# Minibinder mutants against nitrogen regulatory protein P-II

The target is nitrogen regulatory protein P-II.

Target sequence: MHTYAKKQIQIICERPILKRVQRHLTQAGVKGFTVFPALSGSGSEGEWDREGMIGDAGQMVMVLVVLDPQDLDRVLADIFDVVSAQMGVITISDVEVVRPERF

Starting binder: MLKVTFPKTKVDPNEPGEIEFIVPEELGKLMLAIIKYADELVAKNPKLSEKQRRRIYQLALDGMEYIRDDPDLDPKTTLELAQRMIQRVAAQN

Predicted complex (target, then binder):
């Protein structure tokens, strides 16, 4: 068993922009991503957004992408404008992957 | 069936033409409600920049595509979410 260092991106966004995020990931050459529904959450988007997030959290998703480190800046550039103007967040993590051709 | 049209120039001034949605009447009414909300918000806020207006209309388009593509939507919740996303752009300035 062997592990490989990769970057993981988590994109948390509202469901109506999900298709646009997916199109940008595909256009950036991302080979795969996984979408997870959000059950609930709270945010820092402003006072009224925080109190309404329980209903809106049913409309939030997380998109998970695992990349080679050399691709990170290019992929972020392609999705930044889509996500940066909205309620959402992009997190970046260092991860180790056991089967690198799948991630 | 209802036909809803959306001018592409509202999101990209260099892209002529229209996007057409041909959908069941109930979905078309939701799409028209989103467009009306965006138009009213832009009209109420004459100080919005061109970039902010394009973002508002891009979000309206995102909501319309979401309505077209998701058969299990709750109509009231979907309309409210789209309206909140659009209103947030105007409130940020």
């Amino acid at each position: 068993m062997h592990t490989y260092a990769k970057k993981q991106i988590q994109i948390i966004c509202e469901r109506p922009i999900l298709k646009r995020v997916q199109r940008h990931l595909t256009q950036a050459g991302v080979k795969g991503f996984t979408v997870f529904p959000a059950l609930s959450g709270s945010g820092s988007e402003g006072e009224w957004d925080r109190e309404g997030m329980i209903g809106d959290a049913g409309q939030m998703v997380m998109v998970l992408v695992v990349l080679d480190p050399q691709d990170l800046d290019r992929v972020l550039a392609d999705i930044f404008d889509v996500v940066s103007a909205q309620m959402g967040v992009i997190t970046i993590s260092d991860v180790e992957v056991v089967r690198p051709e799948r991630f | 069936m209802l036909k809803v049209t959306f001018p592409k120039t509202k999101v990209d001034p260099n892209e002529p033409g229209e996007i057409e949605f041909i959908v069941p009447e109930e979905l078309g009414k939701l799409m028209l409600a989103i467009i009306k909300y965006a138009d009213e918000l832009v009209a109420k806020n004459p100080k919005l920049s061109e970039k902010q207006r394009r973002r508002i209309y891009q979000l309206a388009l995102d909501g319309m595509e979401y309505i077209r593509d998701d058969p299990d939507l709750d109509p009231k919740t979907t309309l409210e979410l789209a309206q909140r996303m659009i209103q947030r752009v105007a409130a940020q300035n």

All structures and effects on binding here are computed predictions, not measurements.

## 1. D62→V

Binder D62, in helix 2, rests against target I17 and forms a salt bridge with target R20. Does D62→V compromise recognition of the target?

Result: Yes, predicted recognition suffers, so the starting design stays. The mutant cannot be placed confidently, probably because valine has no charge to pair with arginine.

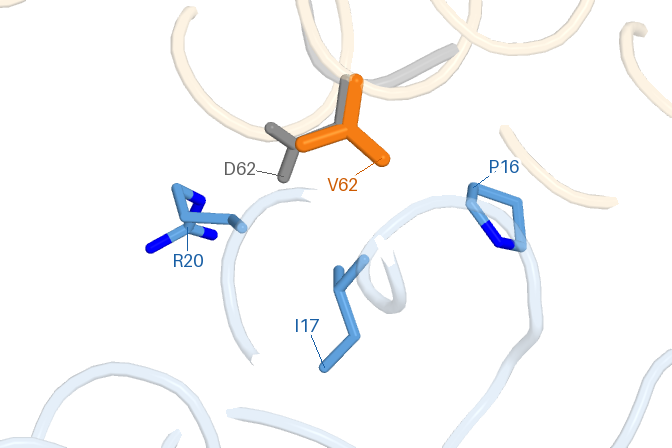
D62→V overlaid on the earlier pose, with the old side chain gray, the new one orange, and target P16, I17 and R20 blue. Throughout, dashed lines are the polar contacts of just the one model drawn; the text follows the consensus of the predictions, so the two can differ.

## 2. D70→N

Binder D70, in a loop, forms a salt bridge with target R15. After D70→N, does the binder attach better than before?

Result: Yes, it is predicted to attach better, and this mutant becomes the best design so far. N70 only grazes target R15, while binder K51 and R55 gain salt bridges with target D81. Releasing one charge pair may let the binder settle into others.

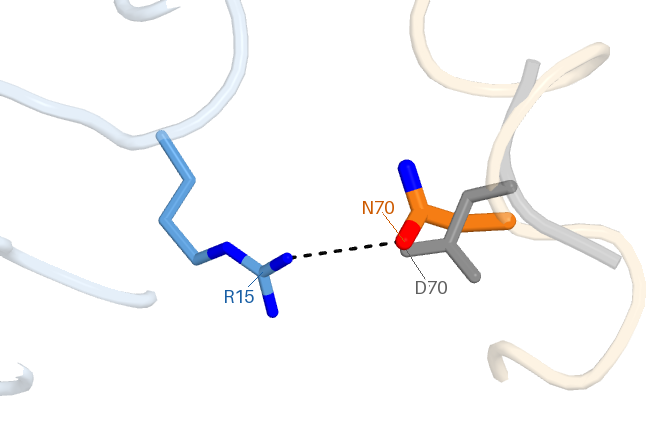
D70→N beside target R15.

## 3. D62→W

Binder D62 still pairs with target R20. Does D62→W leave the binder binding the target better or worse than the best design so far?

Result: Far worse, by prediction, with no reliable bound arrangement. Tryptophan removes the charge, and its bulk may also crowd the target helix.

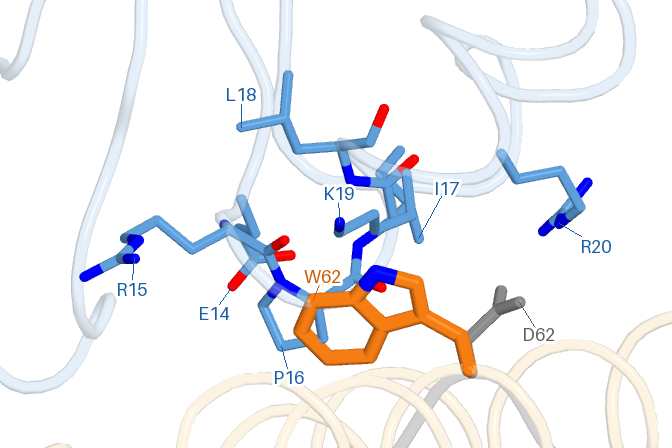
D62→W overlaid on the earlier pose, with target residues E14 through R20.

## 4. R84→Y

Binder R84, in helix 3, lies against D56 in a target loop. Does R84→Y compromise recognition?

Result: Yes, predicted recognition falls sharply, and the binder's placement becomes uncertain. A neutral ring probably suits this acidic neighbor less well than a positive side chain does.

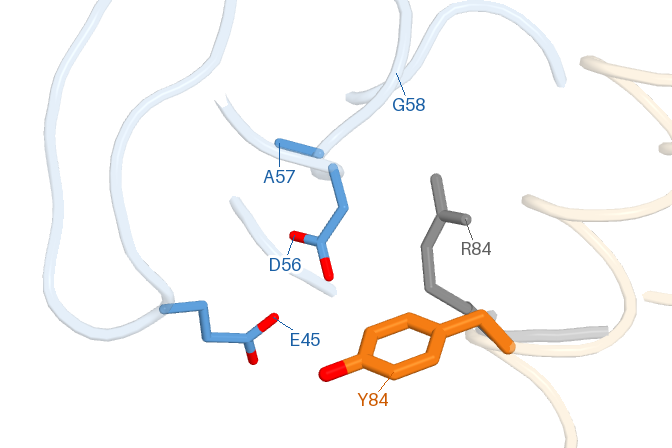
R84→Y overlaid on the earlier pose, near target D56, A57 and G58.

## 5. R84→V

Here a small, branched side chain replaces binder R84 next to target D56. Does the binder attach better after R84→V?

Result: No, it is predicted to attach far less well, and no convincing pose emerges. Since large and small neutral replacements both do badly, arginine's charge or flexible reach likely matters.

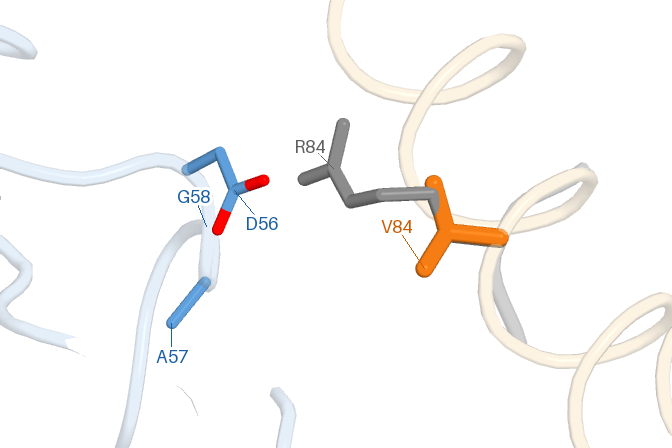
R84→V overlaid on the earlier pose, near target D56, A57 and G58.

## 6. D69→N

Binder D69, at the end of helix 2, only brushes target K19 in the best design so far. With D69→N, does the binder hold the target better or worse than before?

Result: Worse, as modelled. N69 keeps the same faint contact, so the cost may lie in losing longer-range attraction to the lysine.

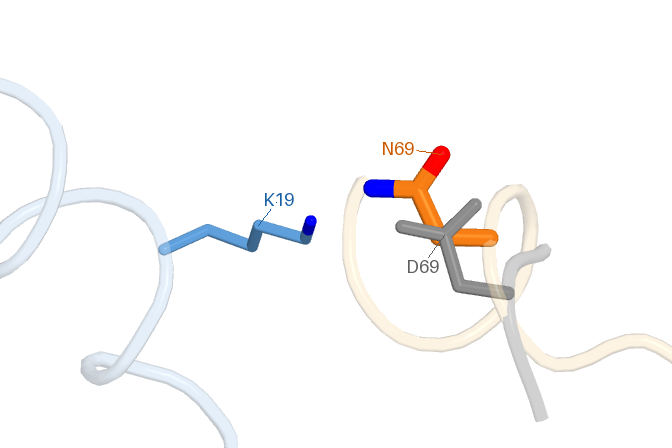
D69→N beside target K19.

## 7. L73→Q

Binder L73 sits in a loop and has no lasting contact with the target. Does L73→Q compromise recognition?

Result: Yes, predicted recognition is poorer. Q73 makes no consistent contact either, so the contacts do not explain the loss.

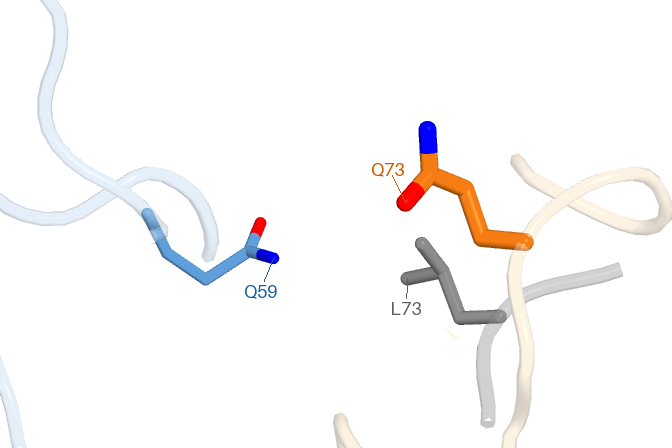
L73→Q with target Q59.

## 8. L81→D

Binder L81, in helix 3, sits against target P16. After L81→D, does the binder attach better than before?

Result: No, computed attachment is far weaker, and the bound position is unreliable. Aspartate probably spoils a nonpolar contact with the proline ring, where burying a charge would be costly.

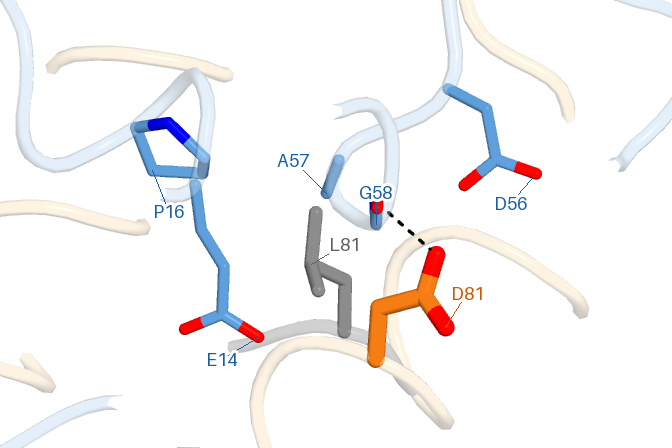
L81→D with target E14, P16, D56, A57 and G58.

## 9. D69→Q

A longer, neutral side chain replaces binder D69, which lightly touches target K19. Does the D69→Q mutant bind better or worse than the best design so far?

Result: Worse, by prediction, although Q69 does pack against target K19. Both amides fall short here, suggesting that negative charge matters more than closer contact.

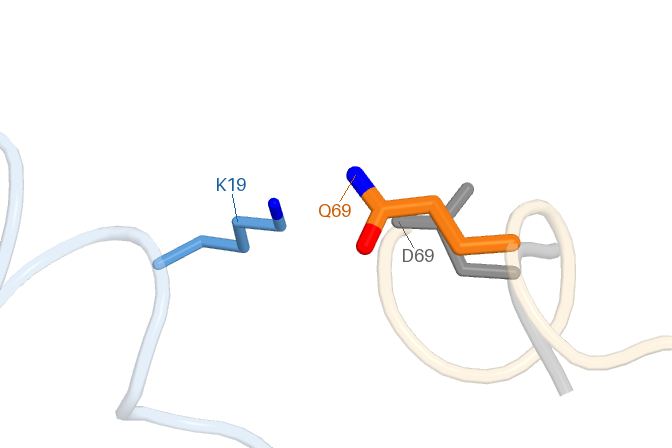
D69→Q beside target K19.

## 10. D62→Q

This mutation puts a polar amide in place of binder D62, the salt-bridge partner of target R20. Does D62→Q compromise recognition?

Result: Yes, predicted recognition is severely compromised, leaving no trustworthy pose. The ability to form hydrogen bonds apparently cannot stand in for aspartate's charge and fit.

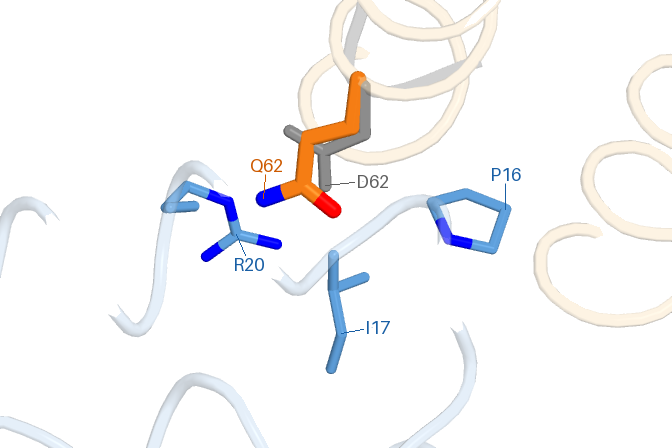
D62→Q overlaid on the earlier pose, near target P16, I17 and R20.

## 11. L81→E

Glutamate replaces binder L81 where it meets target P16. Does the binder attach better after L81→E?

Result: No, it is expected to attach far less well, and its placement is uncertain. Both acids do badly despite their different lengths, which points to a need for nonpolar surface.

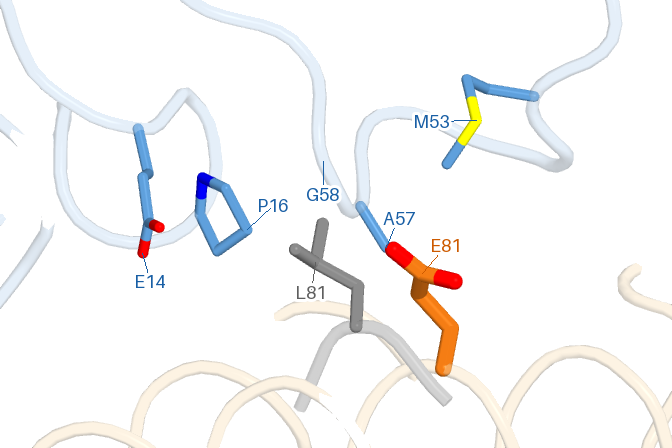
L81→E with target E14, P16, M53, A57 and G58.

## 12. D62→P

Binder D62 reaches target R20 from within helix 2. Does D62→P leave the binder gripping the target better or worse?

Result: Far worse, as computed, with no dependable model of the complex. Like every replacement tried here, proline removes the charge, and it may also distort the helix.

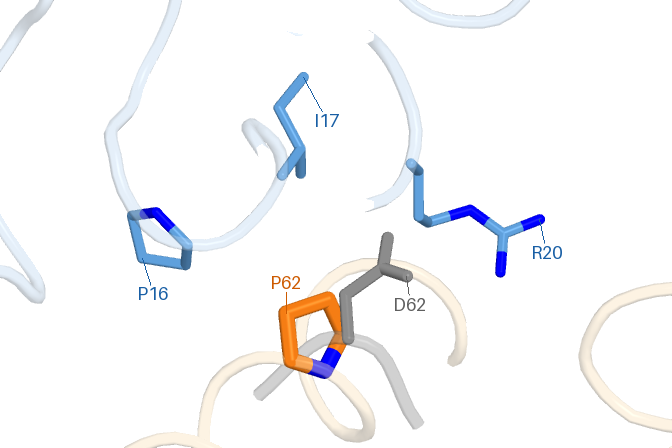
D62→P near target P16, I17 and R20.

## 13. R55→E

Binder R55, in helix 2, forms a salt bridge with target D81 and leans on target A85. Does R55→E compromise recognition?

Result: No, predicted recognition improves greatly, and the mutation is carried forward with D70→N. E55 trades the old contacts for a salt bridge with target R20. Binder M85 now meets target I17, and binder R88 packs against and hydrogen-bonds to target Q86, which binder L59 leaves. Another acid likely suits the positively charged target helix, and the rearranged contacts may also help.

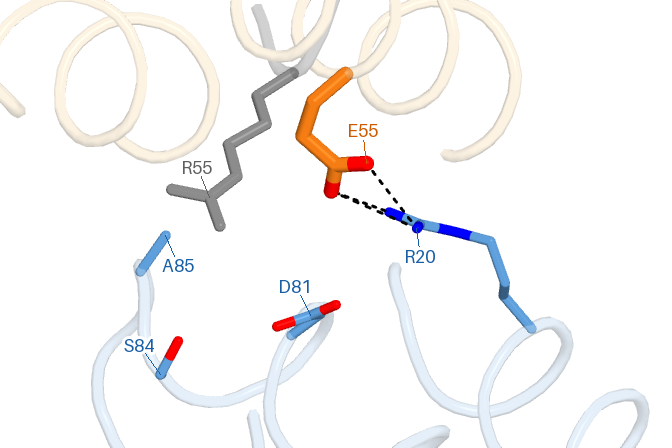
R55→E with target R20, D81, S84 and A85.

## 14. G63→F

Binder G63, in helix 2, has no side chain and no persistent target contact. After G63→F, does the binder attach better than before?

Result: Yes, it is predicted to attach better, making this the best design so far. F63 packs against target P16. Binder Y66 gains a hydrogen bond to the backbone of target D56, and binder L73 and T77 reach target A57 and I54, respectively. Binder M85 loses target I17. The ring probably fills unused space beside the proline, and replacing glycine may steady the helix.

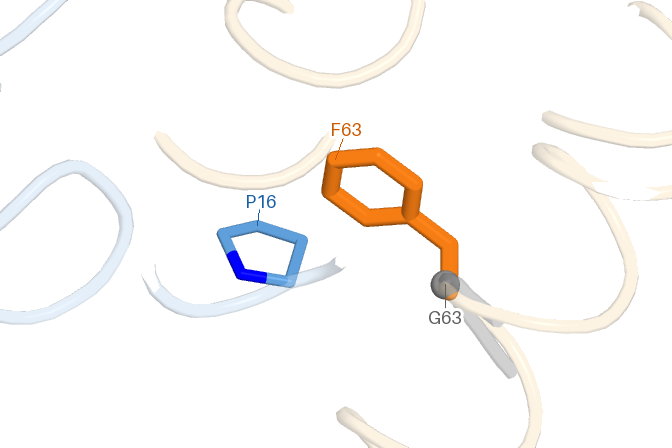
G63→F beside target P16.

## 15. Y66→F

Binder Y66, in helix 2, lies against target R15, P16 and A57 and hydrogen-bonds to the target backbone at D56 and A57. Does the Y66→F mutant bind the target better or worse than the best design so far?

Result: Neither; predicted binding is about equal, and tyrosine stays. F66 loses the hydrogen bonds but keeps the packing, so the ring appears to matter more than its hydroxyl.

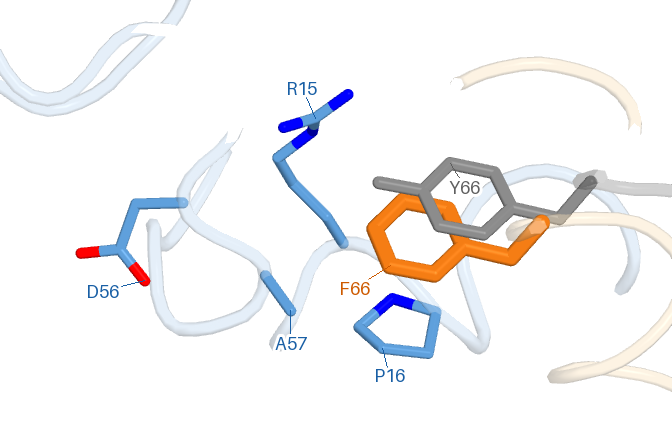
Y66→F with target R15, P16, D56 and A57.

## 16. Y66→D

A short acid replaces binder Y66, whose ring touches target R15, P16 and A57. Does Y66→D compromise recognition?

Result: Yes, predicted recognition declines. D66 forms a salt bridge with target R15 and still touches target P16, but the hydrogen bonds to the target backbone disappear. Target A57 loses contact with binder positions 66, 73 and 81, and binder N70 loses a hydrogen bond to target R15. The new charge pair apparently cannot repay the lost packing.

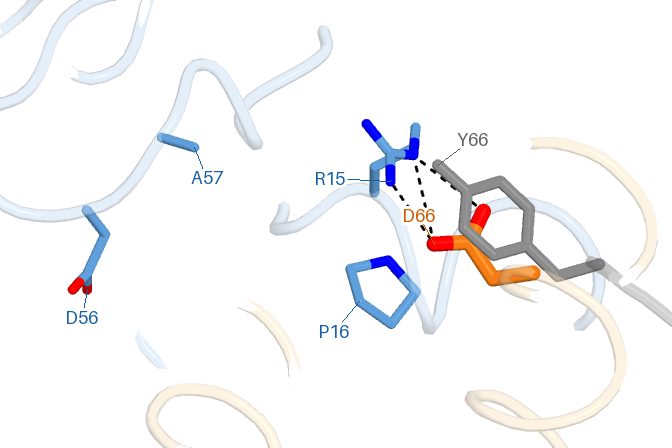
Y66→D with target R15, P16, D56 and A57.

## What this target wants from a binder

The best design overall carries R55→E + G63→F + D70→N. Its interface is modelled confidently, and it is predicted to bind far better than the starting design.

Final binder: MLKVTFPKTKVDPNEPGEIEFIVPEELGKLMLAIIKYADELVAKNPKLSEKQRREIYQLALDFMEYIRDNPDLDPKTTLELAQRMIQRVAAQN

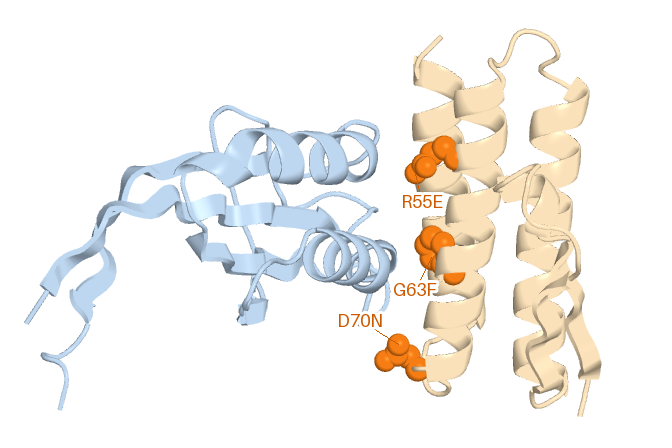
The final complex, with the target pale blue, the binder pale orange, and the side chains changed from the start as orange spheres.

The predictions favor acids along binder helix 2, facing the target's basic helix: binder E55 and D62 pair with target R20, binder D62 and E65 with target R23, and binder D69 with target K19. Binder K51 and R88 supply positive partners for target D81 and E14, though neither is tested by mutation.

They also favor nonpolar packing around target P16 and A57, supplied by phenylalanine at binder position 63, tyrosine or phenylalanine at 66, and leucine at 81. At binder position 70 they prefer asparagine to aspartate, so a salt bridge is not always worth keeping. At 84 they prefer arginine to tyrosine or valine, even though it is not among the final contacts.

The binder changes they disfavor are removing the charge at 62 or 69, placing an acid at 66 or 81, and exchanging L73 for glutamine.